Student: The target is a bacterial NFACT RNA binding domain-containing protein, possibly just one domain of it.

Target sequence: MARRFVSPDGFTVLVGRSAADNDLLTLKLGEPRDAWLHVAAGSGSHVVVRNPEGLERLPRDTLRFAAALAVSYSKARRGGSVTVHVATCADVSKPRGLPPGKVQLRRFSSVQVSPSRED

Starting minibinder: SADEDQDAEFQRLQDEYGNNPQATAARMSPAEKRRYLALLRRLLARLERLRRQGEADDEDESDIQLARWYIKLLETGQVPTDAETAALRQ

The two are predicted to dock like this:
Amino acid sequence: MARRFVSPDGFTVLVGRSAADNDLLTLKLGEPRDAWLHVAAGSGSHVVVRNPEGLERLPRDTLRFAAALAVSYSKARRGGSVTVHVATCADVSKPRGLPPGKVQLRRFSSVQVSPSRED
Amino acid sequence: SADEDQDAEFQRLQDEYGNNPQATAARMSPAEKRRYLALLRRLLARLERLRRQGEADDEDESDIQLARWYIKLLETGQVPTDAETAALRQ
């Protein structure tokens, strides 16, 4: 049962509540063009941004909002900038044999979350 | 603290298993398996106590699920099936 937020641009943002919830959110509930975000290092929630219109690029403020949530719901260090991976759900897979919450990314980009803004 | 040390050791275990937990478990010595099972059981007991007290956060719930998953792998030598993994959520 994921947490639900609304971005500054009006996009629904979903945040997983456990490792198993992350798998459900990412692999079953996420649509192929939905954005997917997770901190690059360490454990944390999966964050999915609903993209019902199928935009190739989501607005910058929405991605920054979602990345800040990924940091907030993670164990990542907060002493400096935190790297967050950004992909689509289409680029996320889970080969058999991986533990709950662990997935693989075919491709991704990165955004930095600054400690001075927490967003 | 002892809890922080336990958490750090659990993270190192997860890193060691990486993207191929079954192969990693298969090459572990019996002594390594015993050590990791002891860690996982202590971790799980602590986290289940927190949950019974209403004090477990999201990350604690994830770690319960993960600890159960790794225990099953080490006890049986096989990664849990999708059905078995779903049952570990309880």
């Amino acid at each position: 049962m994921a947490r639900r937020f609304v971005s500054p641009d009006g996009f629904t943002v979903l945040v997983g509540r456990s490792a198993a919830d992350n798998d459900l959110l990412t692999l079953k509930l996420g649509e192929p063009r939905d954005a997917w975000l997770h901190v690059a290092a360490g454990s944390g929630s999966h964050v999915v941004v609903r993209n019902p219109e199928g935009l190739e690029r989501l607005p910058r403020d929405t991605l920054r909002f979602a990345a800040a949530l990924a940091v907030s719901y993670s164990k990542a260090r907060r002493g400096g900038s935190v790297t967050v991976h950004v992909a689509t759900c289409a680029d996320v897979s889970k080969p058999r044999g991986l533990p709950p919450g662990k997935v693989q990314l075919r491709r991704f980009s990165s955004v930095q979350v600054s400690p001075s803004r927490e967003d | 603290s002892a809890d922080e040390d336990q958490d750090a050791e659990f993270q190192r275990l997860q890193d060691e298993y990486g993207n191929n937990p079954q192969a990693t478990a298969a090459r572990m010595s019996p002594a390594e398996k015993r050590r990791y099972l002891a860690l996982l059981r202590r971790l799980l007991a602590r986290l289940e106590r927190l949950r019974r007290q209403g004090e477990a956060d999201d990350e604690d719930e994830s770690d319960i699920q993960l600890a159960r998953w790794y225990i099953k792998l080490l006890e049986t030598g096989q990664v849990p099936t999708d059905a078995e993994t779903a049952a570990l959520r309880q």

Where is the site?

Tutor: Mostly on target loops, around R17 to A20, K75, and G97 to P100, with R3 on a strand. The binder's helix 4 makes most of the starting contacts. Every structure and binding outcome here is computed, not measured.

Student: Taking the start as the current lead, what do the binder swaps P21Y and E59D do to binding?

Tutor: Predicted binding becomes much weaker. Binder P21 grazes target G97 to P99, and E59 hydrogen-bonds to target K75's backbone. The variant cannot be placed reliably, so neither swap can be singled out.

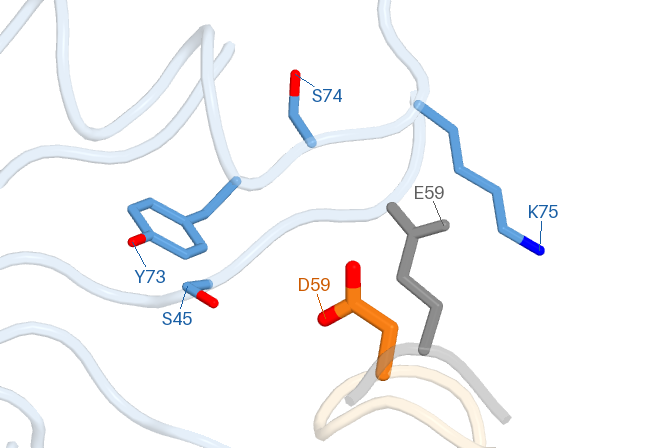
E59D near target S45, Y73, S74 and K75, with the variant overlaid on the earlier pose (old side chain gray, new orange, target residues blue). In every panel, a dashed line is a polar contact in that particular model; some don't hold up in repeat predictions, and the text doesn't count them.

Student: How does binding shift, if at all, with E59A and R89N?

Tutor: It shifts upward in the prediction, making this the current lead. Binder A59 gives up the hydrogen bond but still rests against target K75, while N89 keeps the contact with target A20. Binder D60 gains a salt bridge to K75, which may help, though the swaps aren't tested separately.

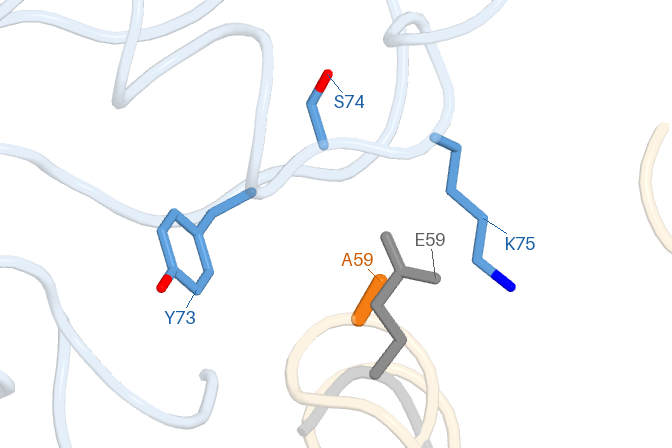
E59A beside target Y73, S74 and K75.

Student: Which direction does binding take with Q11E and N19D?

Tutor: Neither, as predicted binding stays about level. Binder position 11 goes from brushing target G42 and S43 to brushing S43 and K75, and position 19 still skims target L98 and Q104. The new acids form no salt bridges, and we leave them behind.

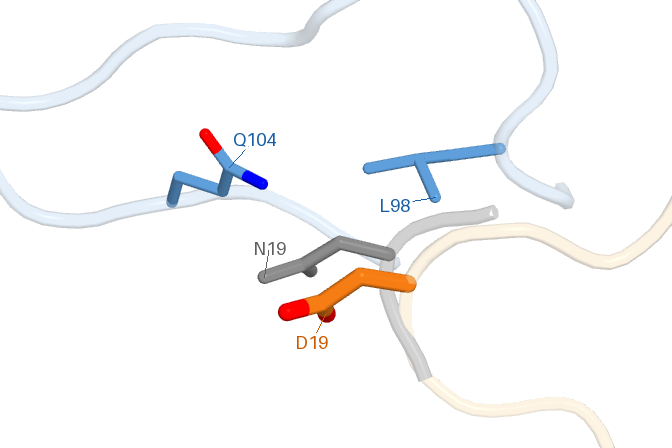
N19D near target L98 and Q104.

Student: What consequence does D63R have?

Tutor: Binding is predicted to weaken. Binder D63 hydrogen-bonds to target S43 and forms a salt bridge with K75. Arginine loses both and puts a positive charge beside that lysine, so repulsion is a likely cause. Binder D57 pairs with K75 instead, apparently without making up the loss, and N89 leaves target A20.

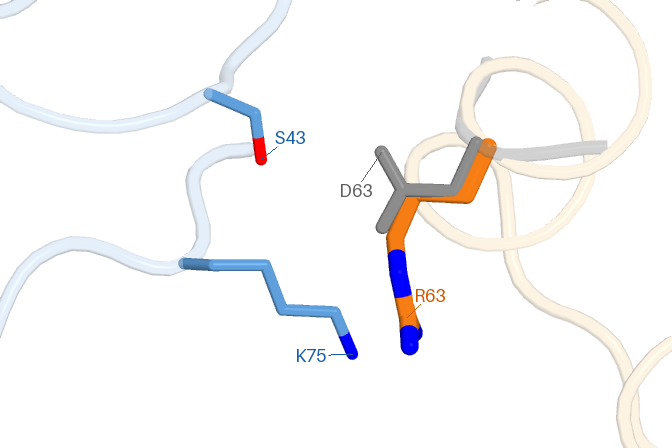
D63R with target S43 and K75.

Student: Does binding shift with P21I and D58L?

Tutor: The modelled shift is downward. Binder P21 sits against target L98, whereas isoleucine only grazes that loop. L58 lies against target R3, R17 and Y73 but cannot keep the aspartate's salt bridge to R3. Binder W69 also loses target G97. Either swap could be responsible.

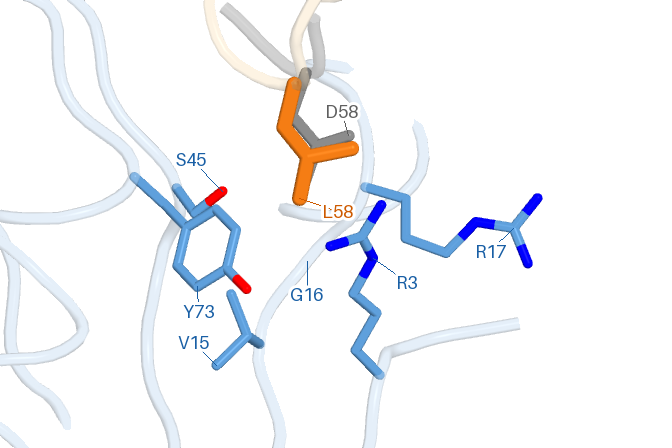
D58L among target R3, V15, G16, R17, S45 and Y73.

Student: Is there a change in either direction for L50R?

Tutor: Essentially none is predicted, so the current lead stays. Neither side chain at this helix 3 position makes lasting contact with the target. Binder Q65 stops resting against target A20, at no evident cost.

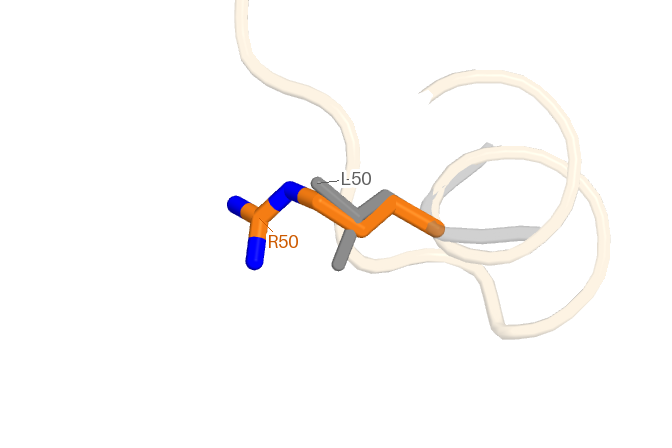
L50R, with no target residue near enough to draw.

Student: What effect do Q11R and Y36E have?

Tutor: Predicted binding becomes stronger, and both swaps enter the current lead. Binder position 11 moves from brushing target G42 and S43 to brushing A41 and G42. Position 36 stays off the interface, and Q65 slips from target A20. These contacts don't explain the gain.

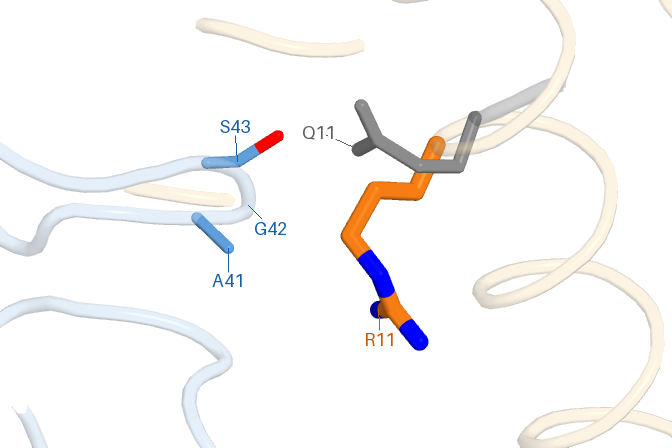
Q11R near target A41, G42 and S43.

Student: Can you tell me how binding shifts with L66A?

Tutor: Upward, by the prediction, so this becomes the current lead. Binder L66 lies against target P99 and K102, while alanine merely grazes P100. Binder Q14 loses a hydrogen bond to K102, but D7 now meets target K75 and E61 meets target S18. Removing the branched side chain may let the binder settle better across the site.

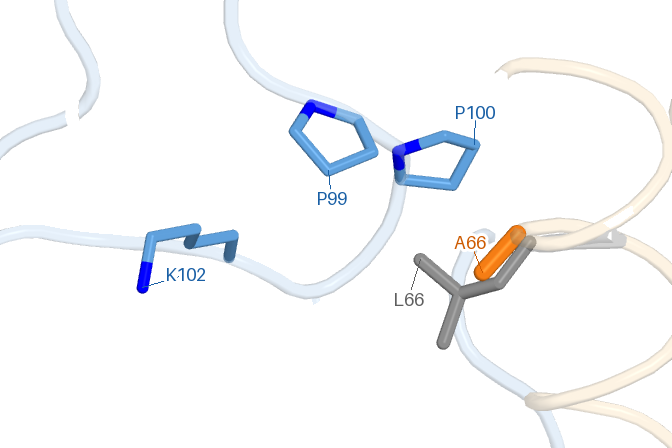
L66A beside target P99, P100 and K102.

Student: Which way does binding go with P21A and L47Y?

Tutor: Downward: predicted binding deteriorates. Binder Y47 makes a hydrogen bond to target K75, which leucine hardly reaches. However, A21 loses proline's contact with target L98 and only skims G97, while binder N19 moves from target Q104 to L98. Proline's rigid ring may help position this region, though the pairing leaves that uncertain.

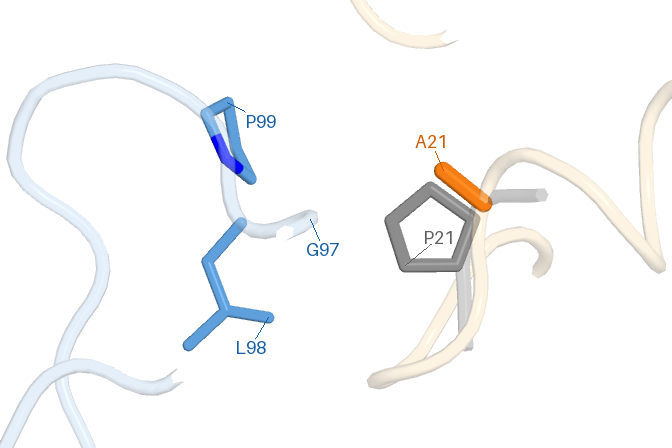
P21A near target G97, L98 and P99.

Student: What follows for binding from A59L and A66Q?

Tutor: Predicted binding is about unchanged, so both alanines stay. Binder L59 adds target G44 and Y73 to alanine's S74 and K75. Q66, replacing a faint contact with target P100, hydrogen-bonds to its backbone and meets target A19. Meanwhile, binder D7 and D60 lose contacts with K75, and E61 with S18, so gains and losses may cancel.

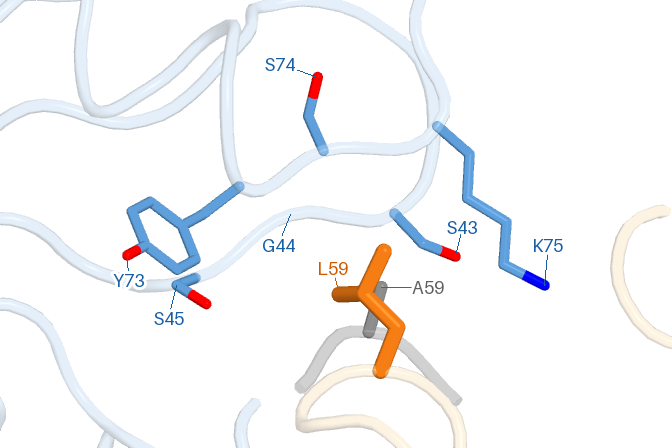
A59L among target S43, G44, S45, Y73, S74 and K75.

Student: How does binding move, if at all, with W69T?

Tutor: It drops sharply in the prediction. Binder W69 spreads across target G97, L98, P99 and P100, whereas threonine reaches only P99. A broad aromatic ring suits prolines and the exposed backbone at glycine, so losing that cover probably explains the drop. Binder E61 and S62 also stop resting against target S18.

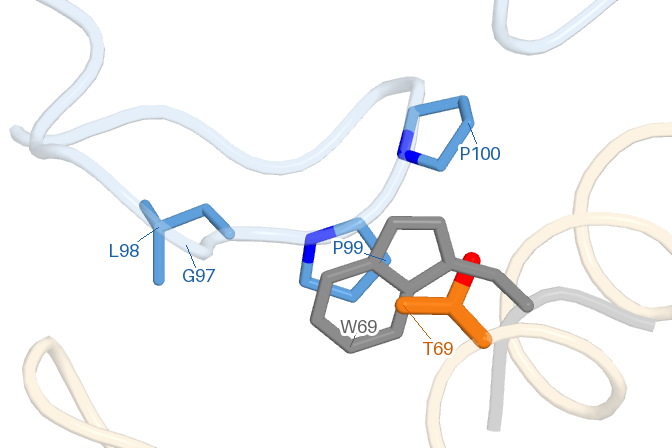
W69T against target G97, L98, P99 and P100.

Student: What is the direction of any change with D82T?

Tutor: There is no real predicted change, and the current lead stands. Neither aspartate nor threonine at this helix 5 position engages the target steadily, which probably explains the tolerance.

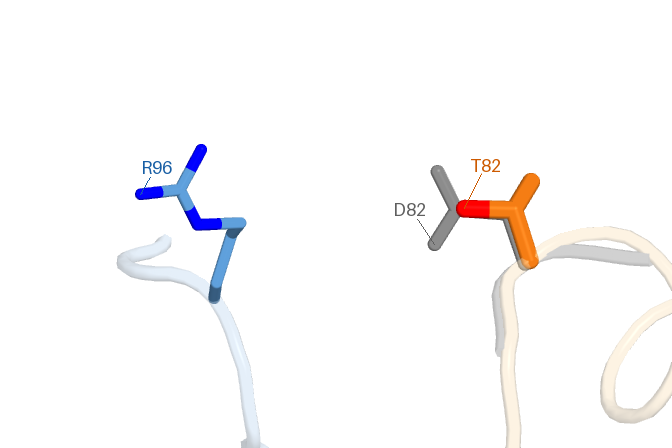
D82T with target R96.

Student: What consequence do N19L and S62T have?

Tutor: Binding is predicted to be far weaker. In the current lead, binder N19 touches target Q104, while S62 nestles against target S18 and A19 and hydrogen-bonds to A19's backbone. The variant has no dependable modelled placement. Threonine's extra methyl might crowd that spot, but the leucine could equally be responsible.

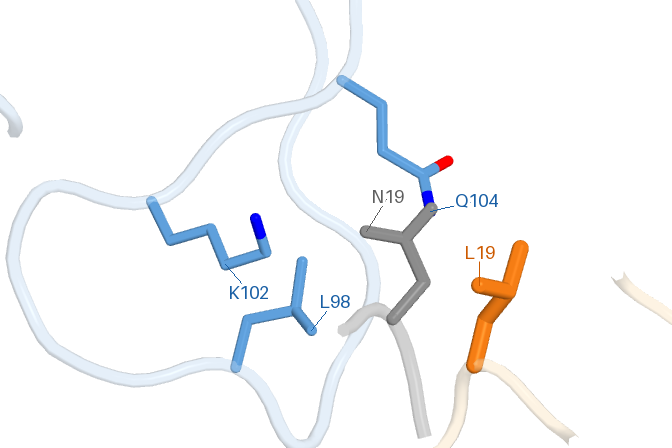
N19L near target L98, K102 and Q104, with the variant overlaid on the earlier pose.

Student: Is there any shift with D7E and D60S?

Tutor: A large downward one is predicted. Binder D7 and D60 both form salt bridges to target K75. Glutamate keeps the charge but lengthens the side chain, and serine removes the charge. Disturbing these acids is a plausible cause, but no trustworthy pose emerges to show it.

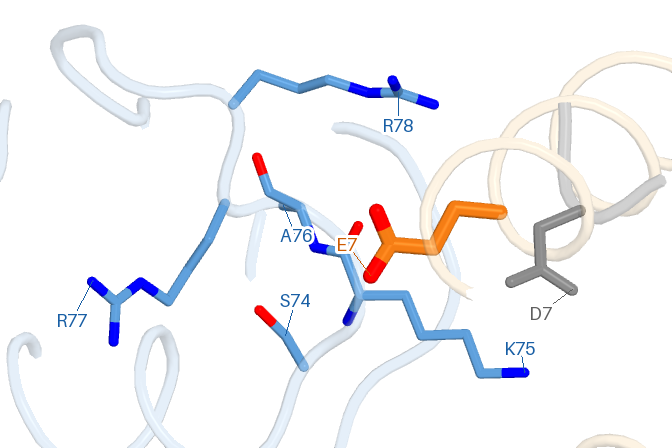
D7E near target S74, K75, A76, R77 and R78, with the variant overlaid on the earlier pose.

Student: In which direction do Q14E and D63V take binding?

Tutor: Steeply downward in the prediction, and the binder adopts a different pose. Binder position 14 goes from skimming target S43 to a salt bridge with target R3. V63 lies against target D23, without the aspartate's bonds to S43 and K75. That fits D63R in suggesting that the acid matters, though Q14E may contribute.

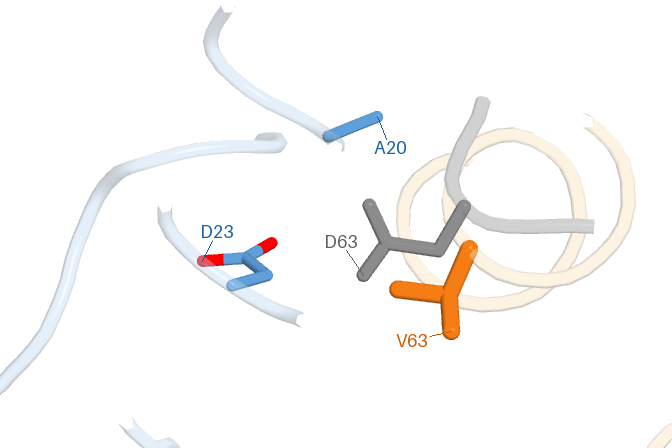
D63V near target A20 and D23, with the earlier binder overlaid on the new pose.

Student: What do P21Y and S62D do to binding?

Tutor: Predicted binding becomes far weaker. Binder Y21 keeps target L98, adds P99 and hydrogen-bonds to K102. D62 retains serine's contacts and adds a hydrogen bond to target N22. Yet binder D7 loses its salt bridge to target K75, and R11 leaves target G42. The larger side chains may pull helix 1 away from the site, outweighing their new bonds.

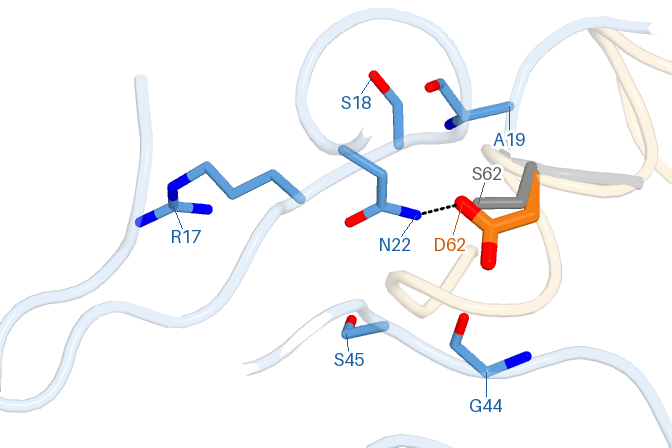
S62D among target R17, S18, A19, N22, G44 and S45.

Student: Which design comes out best overall?

Tutor: The one carrying Q11R, Y36E, E59A, L66A and R89N. It is predicted to bind far better than the start, with a confidently modelled interface.

Final sequence: SADEDQDAEFRRLQDEYGNNPQATAARMSPAEKRRELALLRRLLARLERLRRQGEADDADESDIQAARWYIKLLETGQVPTDAETAALNQ

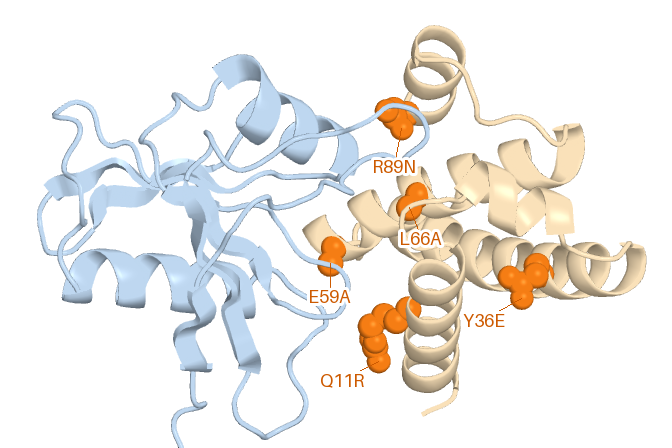
The final complex, with the target pale blue, the binder pale orange and side chains that differ from the start as orange spheres.

Student: So what does this target want from a binder?

Tutor: The predictions favor a broad aromatic side chain over the target's G97 to P100 loop, supplied by binder W69 with Y70, V79 and T85 alongside. They also favor acids around target K75: binder D63 has the clearest support, joined by D7 and D60. Binder D58 pairs with target R3, while S62 and Q65 hydrogen-bond to the backbone around target A19.

At binder position 66, alanine is favored over leucine. Alanine also suffices at 59, and enlarging both to L59 and Q66 brings no predicted gain. Keeping P21 and the small, polar S62 looks prudent, since every variant replacing either fares worse, although always with a second swap. Positions 50 and 82 tolerate the changes tried.

The predictions argue against shrinking W69, putting a positive charge at 63, stripping acids from around target K75, or adding local contacts at the expense of those elsewhere on the interface.